Side-chain swaps in an antibody Fv against type III effector Maj

The target is the type III effector Maj, or possibly one domain of it: MAAIEKQYLYTPKAFSCGKVASPADKNQGSAKLFSFAKLNKLSKDTTLQCFGRYYREDVLKNPSGADHGNIRNFMEFGWDGVSFPDGLALKEK

The starting Fv, with its heavy chain (HC) and light chain (LC) each numbered sequentially: VH: EVQLVESGGGLVQPKGSLKLSCAASGFTFSSDGMNWVRQAPGKGLEWVARIRMKALGYVTYYADSVKDRFTISRDDSQSMLYLQMNNLKTEDTAMYYCVRVSRSYWGQGTSVTVSS VL: DIQMTQSPASLSASVGETVTITCRASGNVFNLLAWFQQKQGKSPQLLVYNINNLADGVPSRFSGSGSGTQYSLKINSLQPEDFGSYYCQHRDPSSLTFGGGTKLEIK

Modelled complex:
């Protein structure tokens, strides 16, 4: 997060990932990470790894869980399931 | 560059068997779900089967029309997707496409003709 | 099980016209509705994902819209390369569902 803030300007943005819709006041950690990954053209796998222990611990070790809906839906639908109707949450400085 | 190359199609008699393959490259195959979609001559697109990525347990799903006759599988170490087709019927005649879930990439297809 | 009812099944139009193809869903598709173009003898190609997002390289004369159970693909100012077949698609974790297709022919 700190490295992202040094390189990018953040603006809260609504987005969707699969079946999960997030308004601009929710899930903004995922909004930042998806925006960063899209700007840097990261693969699905690399983007999942960027979620860190949320992916490796909370999601992978609990495959039937309901937490981290954006991570779980990104696993299911990939990049064609991610949409920012009002633009990405990050812009390069 | 993402590539999906199907093979293994051909002419087969009713009640016969055939195994289709799809070679994948240009992406992390193990981190994506895969589908088979078919198109009968002059007809629309019909989904056949899906296999989820390893992290989602490799769970498989089938269209009712092929359930219990077709088996989807994958070998992540070789980046290969497979479709084992048993007890084939003339209505299984189609072009079969390998389709990646992310970015909806489609192969060029392999043709299967089931005819006596 | 979501069914996608696509209309019309065929459509004749002239270069320069604007056409609209529709898809009705039997239930909630969330934002997971896409449109594909298939030219004769070729595999399908993604045009629109998540209702209204153009895939990379797709001309701006294509647009998607809709909500609830009704969705549309609009093609402004038809070009000769736009003739072919069009399919809507809904994605679910357990399946894909395609509309019946629309064949767009030159008049």
């Amino acid at each position: 997060m700190a490295a992202i803030e040094k390189q990018y300007l953040y603006t809260p943005k609504a987005f969707s990932c699969g079946k999960v819709a997030s308004p601009a006041d929710k899930n903004q950690g995922s909004a930042k990470l998806f925006s960063f990954a899209k700007l840097n053209k990261l693969s699905k796998d690399t983007t999942l790894q960027c979620f860190g222990r949320y992916y490796r611990e909370d999601v992978l070790k609990n495959p039937s869980g309901a937490d981290h809906g954006n991570i779980r839906n990104f696993m299911e639908f990939g990049w064609d399931g991610v949409s920012f109707p009002d633009g990405l949450a990050l812009k390069e400085k | 560059e993402v590539q999906l190359v199907e093979s293994g199609g051909g002419l087969v008699q009713p009640k016969g068997s055939l195994k289709l393959s799809c070679a994948a490259s240009g992406f992390t195959f193990s981190s994506d779900g895969m589908n088979w979609v078919r198109q009968a001559p002059g007809k629309g697109l019909e989904w056949v089967a899906r296999i989820r990525m390893k992290a989602l347990g490799y769970v498989t799903y089938y269209a009712d029309s092929v359930k219990d006759r077709f088996t989807i599988s994958r070998d992540d170490s070789q980046s290969m997707l497979y479709l084992q087709m048993n007890n084939l019927k003339t209505e299984d005649t189609a072009m079969y496409y390998c389709v990646r879930v992310s970015r909806s990439y489609w192969g060029q297809g392999t043709s299967v003709t089931v005819s006596s | 099980d979501i069914q996608m009812t696509q209309s019309p099944a065929s459509l004749s139009a002239s270069v320069g016209e604007t056409v609209t193809i529709t898809c009705r869903a039997s239930g909630n598709v969330f934002n997971l509705l896409a449109w594909f173009q298939q030219k004769q003898g070729k595999s399908p190609q993604l045009l629109v994902y998540n209702i209204n997002n153009l895939a990379d390289g797709v001309p701006s004369r294509f647009s998607g819209s809709g909500s609830g159970t009704q969705y549309s693909l609009k093609i402004n100012s038809l070009q000769p390369e736009d003739f072919g077949s069009y399919y809507c698609q809904h994605r679910d974790p357990s399946s894909l569902t395609f509309g019946g297709g629309t064949k767009l022919e030159i008049k």

All structures and binding effects here are model predictions, so experiments might show something different.

Suppose we claim that LC Y49L + LC N50D would impair predicted recognition of the target. Is that true?

Result: True, and the predicted loss is large. In the starting design, our reference until something beats it, LC Tyr49 lies against target Asp80, and LC Asn50 against target Gly81 and Ser83. The mutant cannot be placed on the target reliably. Removing a broad ring and adding a negative charge near an aspartate could both hurt, but the pair does not let us separate them.

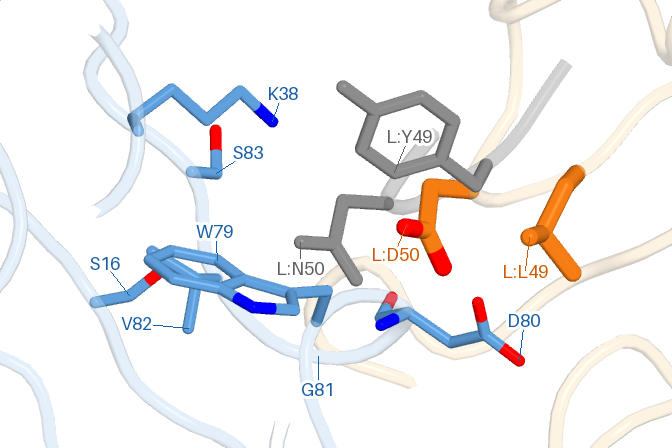
LC Y49L + LC N50D near target Asp80, Gly81 and Ser83, with old side chains gray, new ones orange and target residues blue. Dashes in these pictures mark polar contacts in a single prediction; the text goes by what most predictions agree on, which may be fewer bonds.

Would LC N31H + LC D92V be a gain or a loss for predicted binding?

Result: A loss, so the reference stays. LC Asn31 only grazes target Ser16, whereas LC Asp92 forms a salt bridge with target Lys19. With no dependable pose for the mutant, we must reason from chemistry. Valine cannot pair with a lysine's charge, which makes it a plausible cause, though the histidine may contribute.

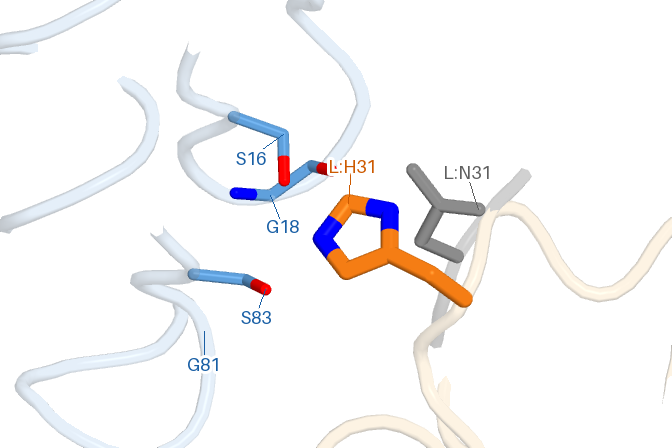
LC N31H with target Ser16 and Gly18.

Following LC L32W, how does the binder compare with the reference in modelled binding?

Result: It is predicted to bind far worse, and the swap is dropped. LC Leu32 rests against target Gly18 and Phe77, while the tryptophan mutant finds no convincing pose. Glycine has no side chain, so the leucine lies close to the target's backbone. There is probably no room here for a rigid double ring.

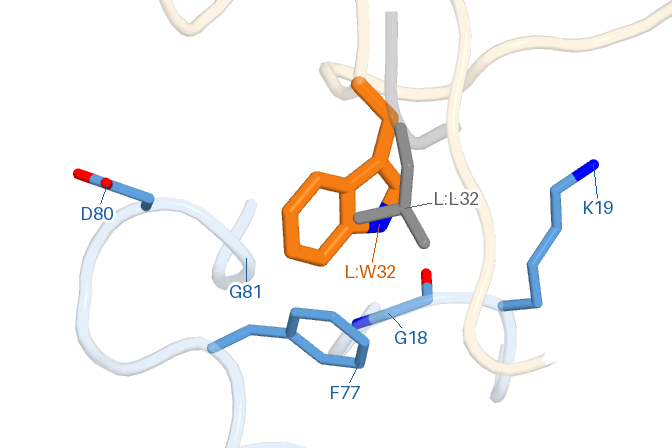
LC L32W with target Gly18 and Phe77.

Is HC R103N favourable or unfavourable for predicted binding?

Result: Favourable, and this mutant becomes the reference. HC Arg103 lies against target Trp79 and Asp80, and its backbone hydrogen-bonds to Asp80. Asparagine keeps that bond and gives up the packing, so the contacts do not explain the gain. Perhaps a long, flexible side chain costs more to hold in place than its packing repays.

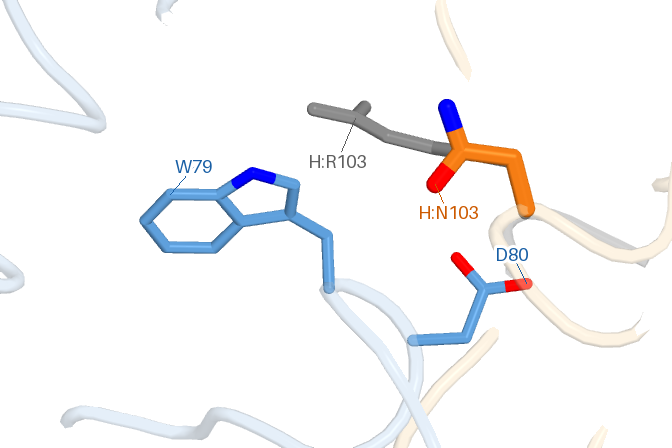
HC R103N with target Trp79 and Asp80.

Relative to the reference, is HC S31N + HC D32Y expected to be a tighter or a looser binder?

Result: Looser, so neither swap is kept. Like the serine, HC Asn31 hydrogen-bonds to target Lys44 through its backbone, and both bonds with and touches target Asp45. HC Tyr32, however, merely leans on Lys44, where the aspartate forms a salt bridge. HC Thr28 also loses contact with target Asp45, and HC Val101 with target Phe77. The missing charge pair is a likely contributor.

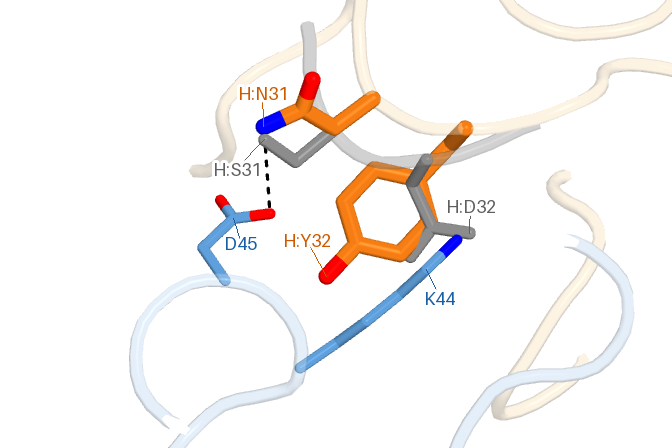
HC S31N + HC D32Y with target Lys44 and Asp45.

How should we label HC D32Y + LC N31H for predicted binding: gain, loss or neutral?

Result: Loss, and the reference stands. Tyrosine at HC 32 again trades the salt bridge with target Lys44 for simple packing. In the current reference LC Asn31 hydrogen-bonds to target Ser16, but histidine makes no lasting contact. Two polar links disappear together, and either could matter.

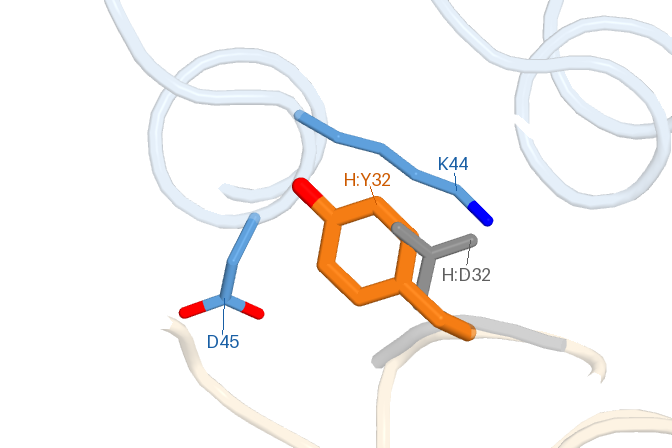
HC D32Y with target Lys44 and Asp45.

True or false: HC S31N + LC N31H would impair predicted recognition of the target?

Result: True, so we leave both behind. HC Asn31 retains the hydrogen bonds to target Lys44 and Asp45 but loses the serine's packing on Asp45. LC His31 brushes target Ser16 without bonding, and HC Val101 parts from target Phe77. Since the salt bridge to Lys44 is spared this time, the small polar side chains appear to matter too, although none of these three swaps is tested alone.

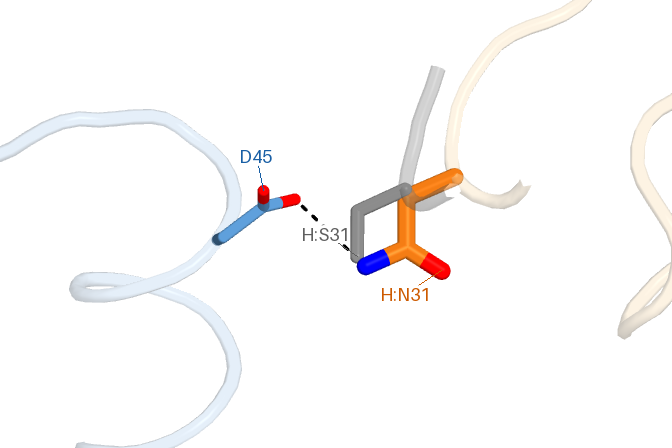
HC S31N with target Asp45.

Do we expect a gain or a loss in binding from HC A55W + LC D92R?

Result: A large predicted loss, and the pair is discarded. HC Ala55 sits at the fringe of target Leu60, Pro63 and Met75, and LC Asp92 pairs with target Lys19. The mutant has no trustworthy pose. Tryptophan may crowd the first site, while arginine would turn attraction into repulsion at the second.

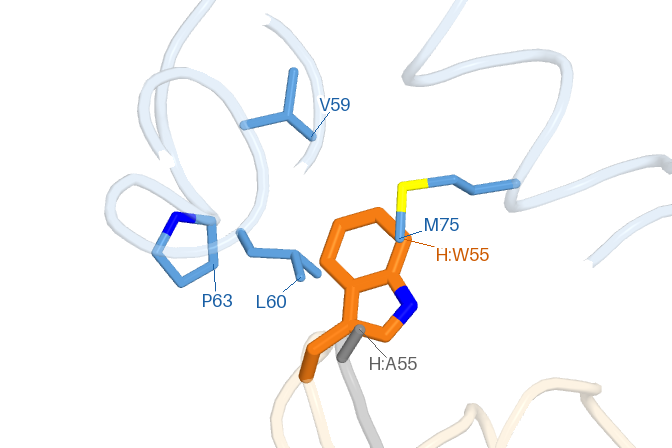
HC A55W with target Val59, Leu60, Pro63 and Met75.

After HC S104Y + LC P93E, how does predicted binding compare with the reference?

Result: It is comparable, so the reference remains. HC Tyr104 keeps the backbone hydrogen bond to target Asp80 and replaces the serine's side-chain bond with packing. LC Pro93 rests on target Lys19 and Phe77; glutamate lies against target Glu76 and Phe77 and forms a salt bridge with Lys19. But LC Asp92 loses its own bridge to that lysine. The new acid seems to take over an existing job without adding anything.

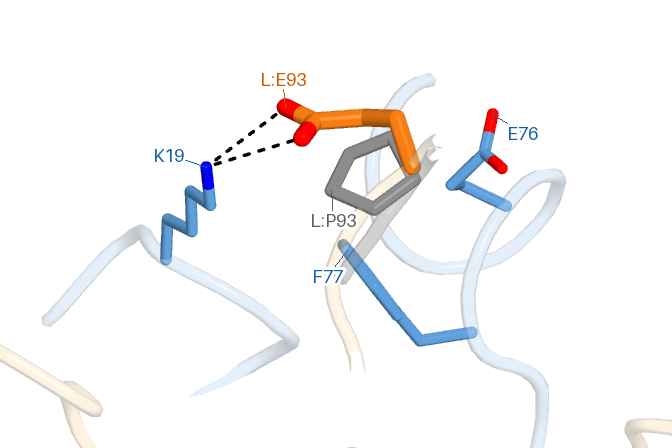
LC P93E with target Lys19, Glu76 and Phe77.

Would the model find LC F30G + LC L96W favourable or unfavourable for binding?

Result: Unfavourable in the prediction, and neither is adopted. Glycine removes the ring that LC Phe30 lays against target Lys19, while LC 96 has no stable target contact as leucine or tryptophan. Nearby, LC Leu32 picks up Lys19 and LC Asn50 bonds to the backbone of target Gly81. LC Arg91 gains a salt bridge with target Asp80, but loses its packing on target Phe77 and its bonds to the backbone of both. The lost ring may be responsible, or the tryptophan may disturb its neighbours.

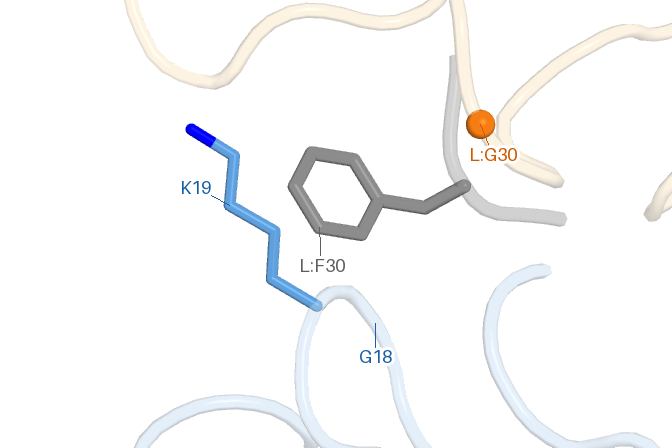
LC F30G with target Gly18 and Lys19.

Should HC R52L + HC M53I make a tighter or a looser binder than the reference in the model?

Result: Much looser by prediction, so the reference holds. HC Arg52 forms a salt bridge with target Glu76, and HC Met53 nestles against target Met75. No credible pose emerges for the mutant. Leucine would leave the glutamate short of a charged partner, and branched isoleucine may fit less easily than flexible methionine.

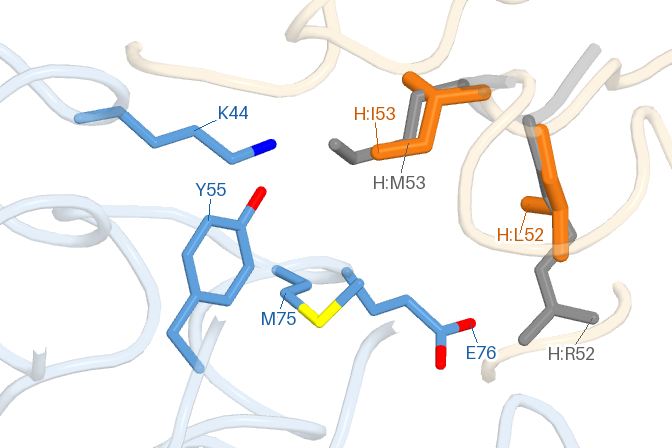
HC R52L + HC M53I with target Met75 and Glu76.

Is HC N103S + LC F30H a predicted gain, a loss, or neutral?

Result: Neutral, and we keep the reference. LC His30 covers target Lys19 as phenylalanine does. HC Ser103 only skims target Asp80, but neighbouring HC Ser102 supplies a backbone-to-backbone hydrogen bond in its place. LC Asn50 shifts its bond from the backbone of target Asp80 to that of Gly81, while LC Asn31 lets go of target Ser16 and HC Val101 of target Phe77. These exchanges apparently balance, suggesting that LC 30 accepts a more polar ring.

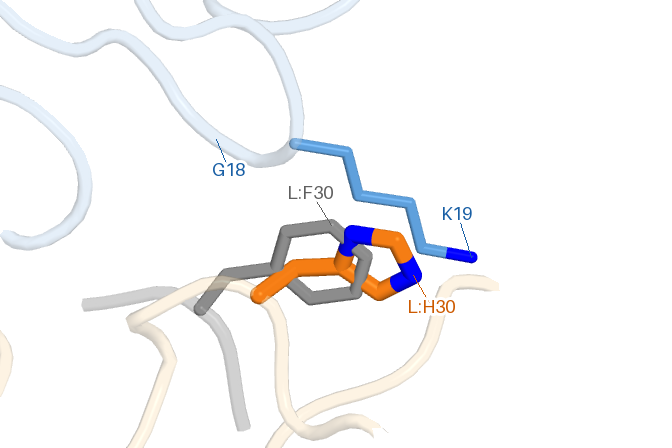
LC F30H with target Gly18 and Lys19.

Take the statement that LC R91F would impair modelled recognition of the target. Does it hold?

Result: It does; recognition is predicted to suffer, and arginine stays. LC Arg91 lies against target Phe77 and Asp80 and hydrogen-bonds to the backbone of each. Phenylalanine keeps only the packing on Phe77. LC Asn31 also loses its bond to target Ser16, and LC Pro93 its contact with target Lys19. This single swap suggests that the site wants hydrogen-bond donors, which a hydrocarbon ring cannot supply.

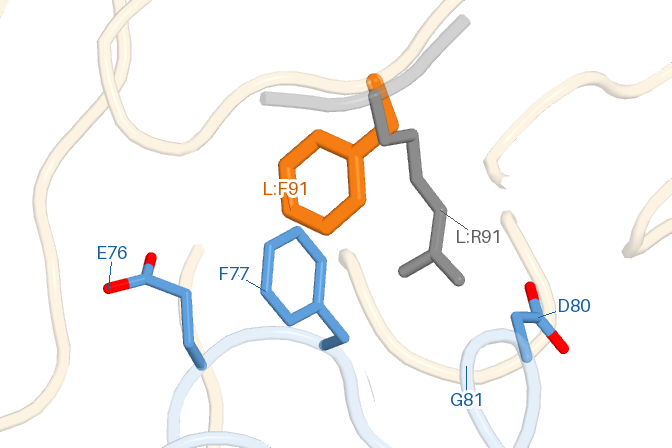
LC R91F with target Phe77 and Asp80.

For predicted binding, would HC S102Q + LC F30Y be a gain or a loss?

Result: Neither one, so nothing changes. HC Ser102 is only lightly in touch with target Lys44 and the stretch from Phe77 to Asp80. Glutamine reaches farther, meeting target Lys44 and Gly78 and bonding to the backbone of target Trp79. LC Tyr30 preserves the ring against target Lys19. The extra contacts bring no evident benefit, perhaps because ordering the longer side chain has a cost.

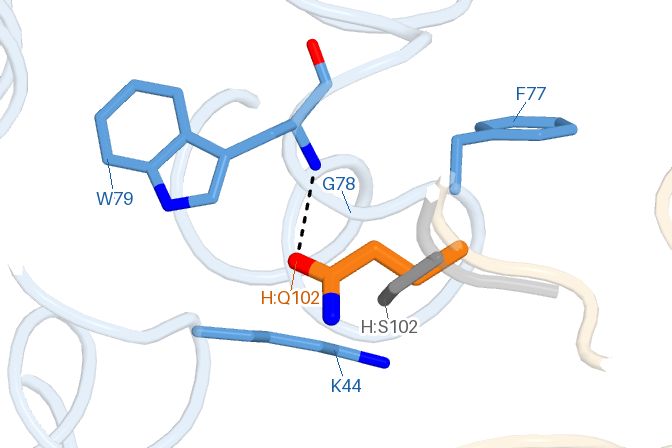
HC S102Q with target Lys44, Gly78 and Trp79.

With LC L32F + LC P93V, how does the binder fare against the reference in computed binding?

Result: It is predicted to bind far worse and is set aside. LC Leu32 and LC Pro93 both touch target Phe77, with the leucine also on target Gly18 and the proline on target Lys19. The mutant's placement is too uncertain to read. The tryptophan result makes a ring at LC 32 the natural suspect, though valine is not cleared.

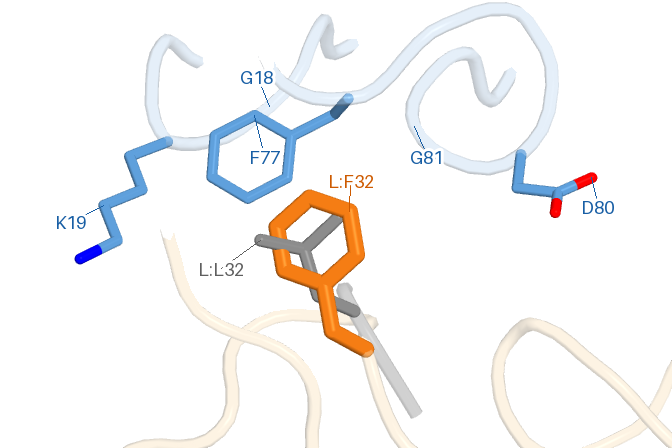
LC L32F with target Gly18 and Phe77.

Do we expect LC L32Y + LC D92F to be favourable or unfavourable for binding?

Result: Strongly unfavourable in the model, and the reference is unchanged. Tyrosine replaces the leucine against target Gly18 and Phe77, and phenylalanine removes the acid paired with target Lys19. No reliable pose results. All three aromatic swaps at LC 32 and all three replacements of LC Asp92 occur in poorer mutants, consistent with a size limit at one and a charge preference at the other.

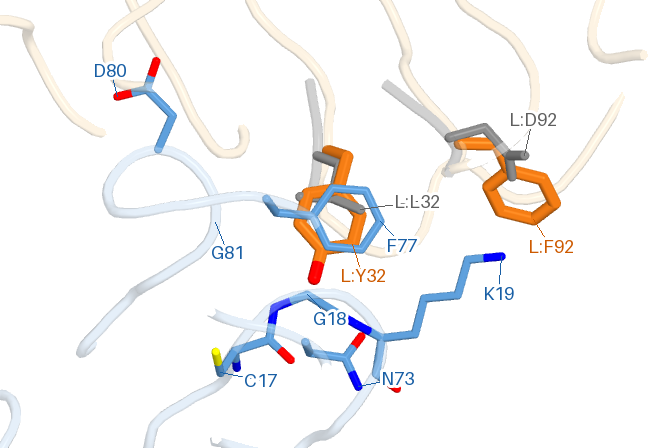
LC L32Y + LC D92F, overlaid on the reference pose, with target Gly18, Lys19 and Phe77.

Compared with the reference, is HC A55G + LC P93T predicted to bind more tightly or more loosely?

Result: More tightly, making it the new reference. HC Gly55, like alanine, only grazes target Leu60, Pro63 and Met75, now along with Val59. LC Thr93 lightly touches target Lys19, Glu76 and Phe77, where proline sits firmly on Lys19 and Phe77. HC Val101 loses target Phe77, HC Ser104 its backbone bond to target Asp80, and LC Asn50 its contact with target Ser83. The contacts do not account for the gain. Either swap might let its loop settle more comfortably.

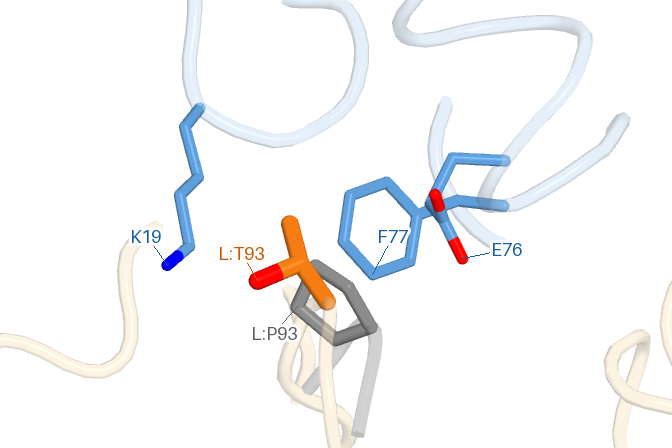
LC P93T with target Lys19, Glu76 and Phe77.

Which label fits the predicted binding of HC R52K + LC N53S: gain, loss or neutral?

Result: Gain, and both swaps are carried forward. HC Lys52 keeps arginine's salt bridge with target Glu76 and also packs against it, although HC Arg50 loses a bridge to the same glutamate. LC 53 makes no persistent target contact before or after. A better-fitting positive side chain is a plausible reason, but an indirect effect of the serine remains possible.

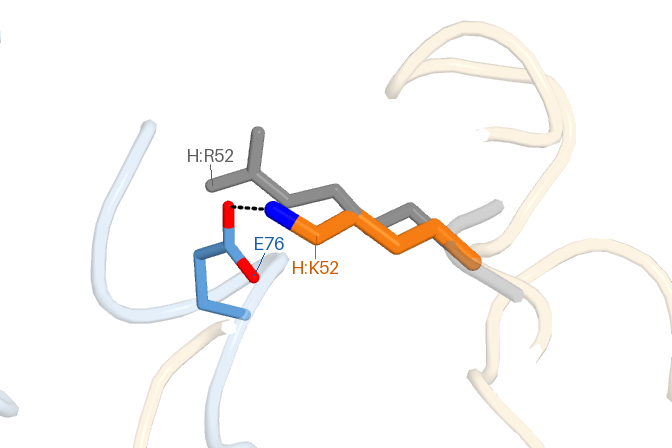
HC R52K with target Glu76.

The best design overall is predicted to bind far better than the start, with a confidently modelled interface. It carries HC R52K + HC A55G + HC R103N + LC N53S + LC P93T: VH: EVQLVESGGGLVQPKGSLKLSCAASGFTFSSDGMNWVRQAPGKGLEWVARIKMKGLGYVTYYADSVKDRFTISRDDSQSMLYLQMNNLKTEDTAMYYCVRVSNSYWGQGTSVTVSS VL: DIQMTQSPASLSASVGETVTITCRASGNVFNLLAWFQQKQGKSPQLLVYNINSLADGVPSRFSGSGSGTQYSLKINSLQPEDFGSYYCQHRDTSSLTFGGGTKLEIK

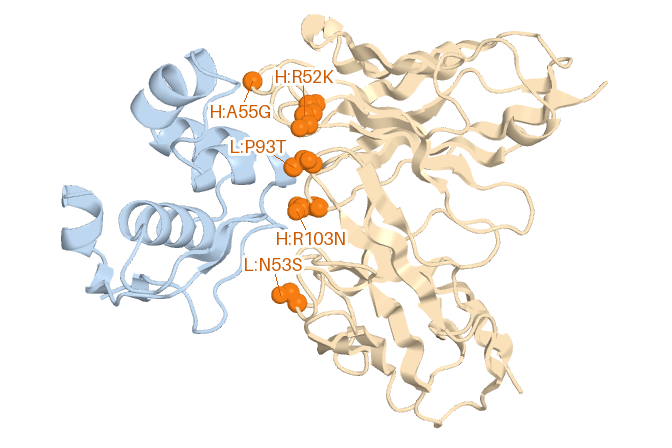
The whole final complex, with the target pale blue, the binder pale orange and side chains that differ from the start as orange spheres.

So what does this target want from a binder? The predictions favour a matching charge at three sites: an acid at HC 32 for target Lys44, an acid at LC 92 for target Lys19, and a base, lysine in the best design, at HC 52 for target Glu76. They also favour arginine at LC 91 to grip target Phe77 and Asp80, and the small polar HC Ser31 and LC Asn31 to bond with target Asp45 and Ser16.

For packing, they favour leucine at LC 32 against target Gly18 and Phe77, and a ring at LC 30 over target Lys19, whether phenylalanine, tyrosine or histidine. HC Met53 and HC Leu56 cover target Met75, while LC Tyr49 and LC Asn50 meet the target loop around Asp80. Modest side chains appear to suit HC 55, HC 103 and LC 93.

The predictions argue against aromatic rings at LC 32, removing or reversing the paired charges, and trading the hydrogen bonds of LC Arg91 for hydrophobic contact. Much of this evidence comes from paired swaps, so the firmest single-position lessons are those at LC 32, LC 91 and HC 103.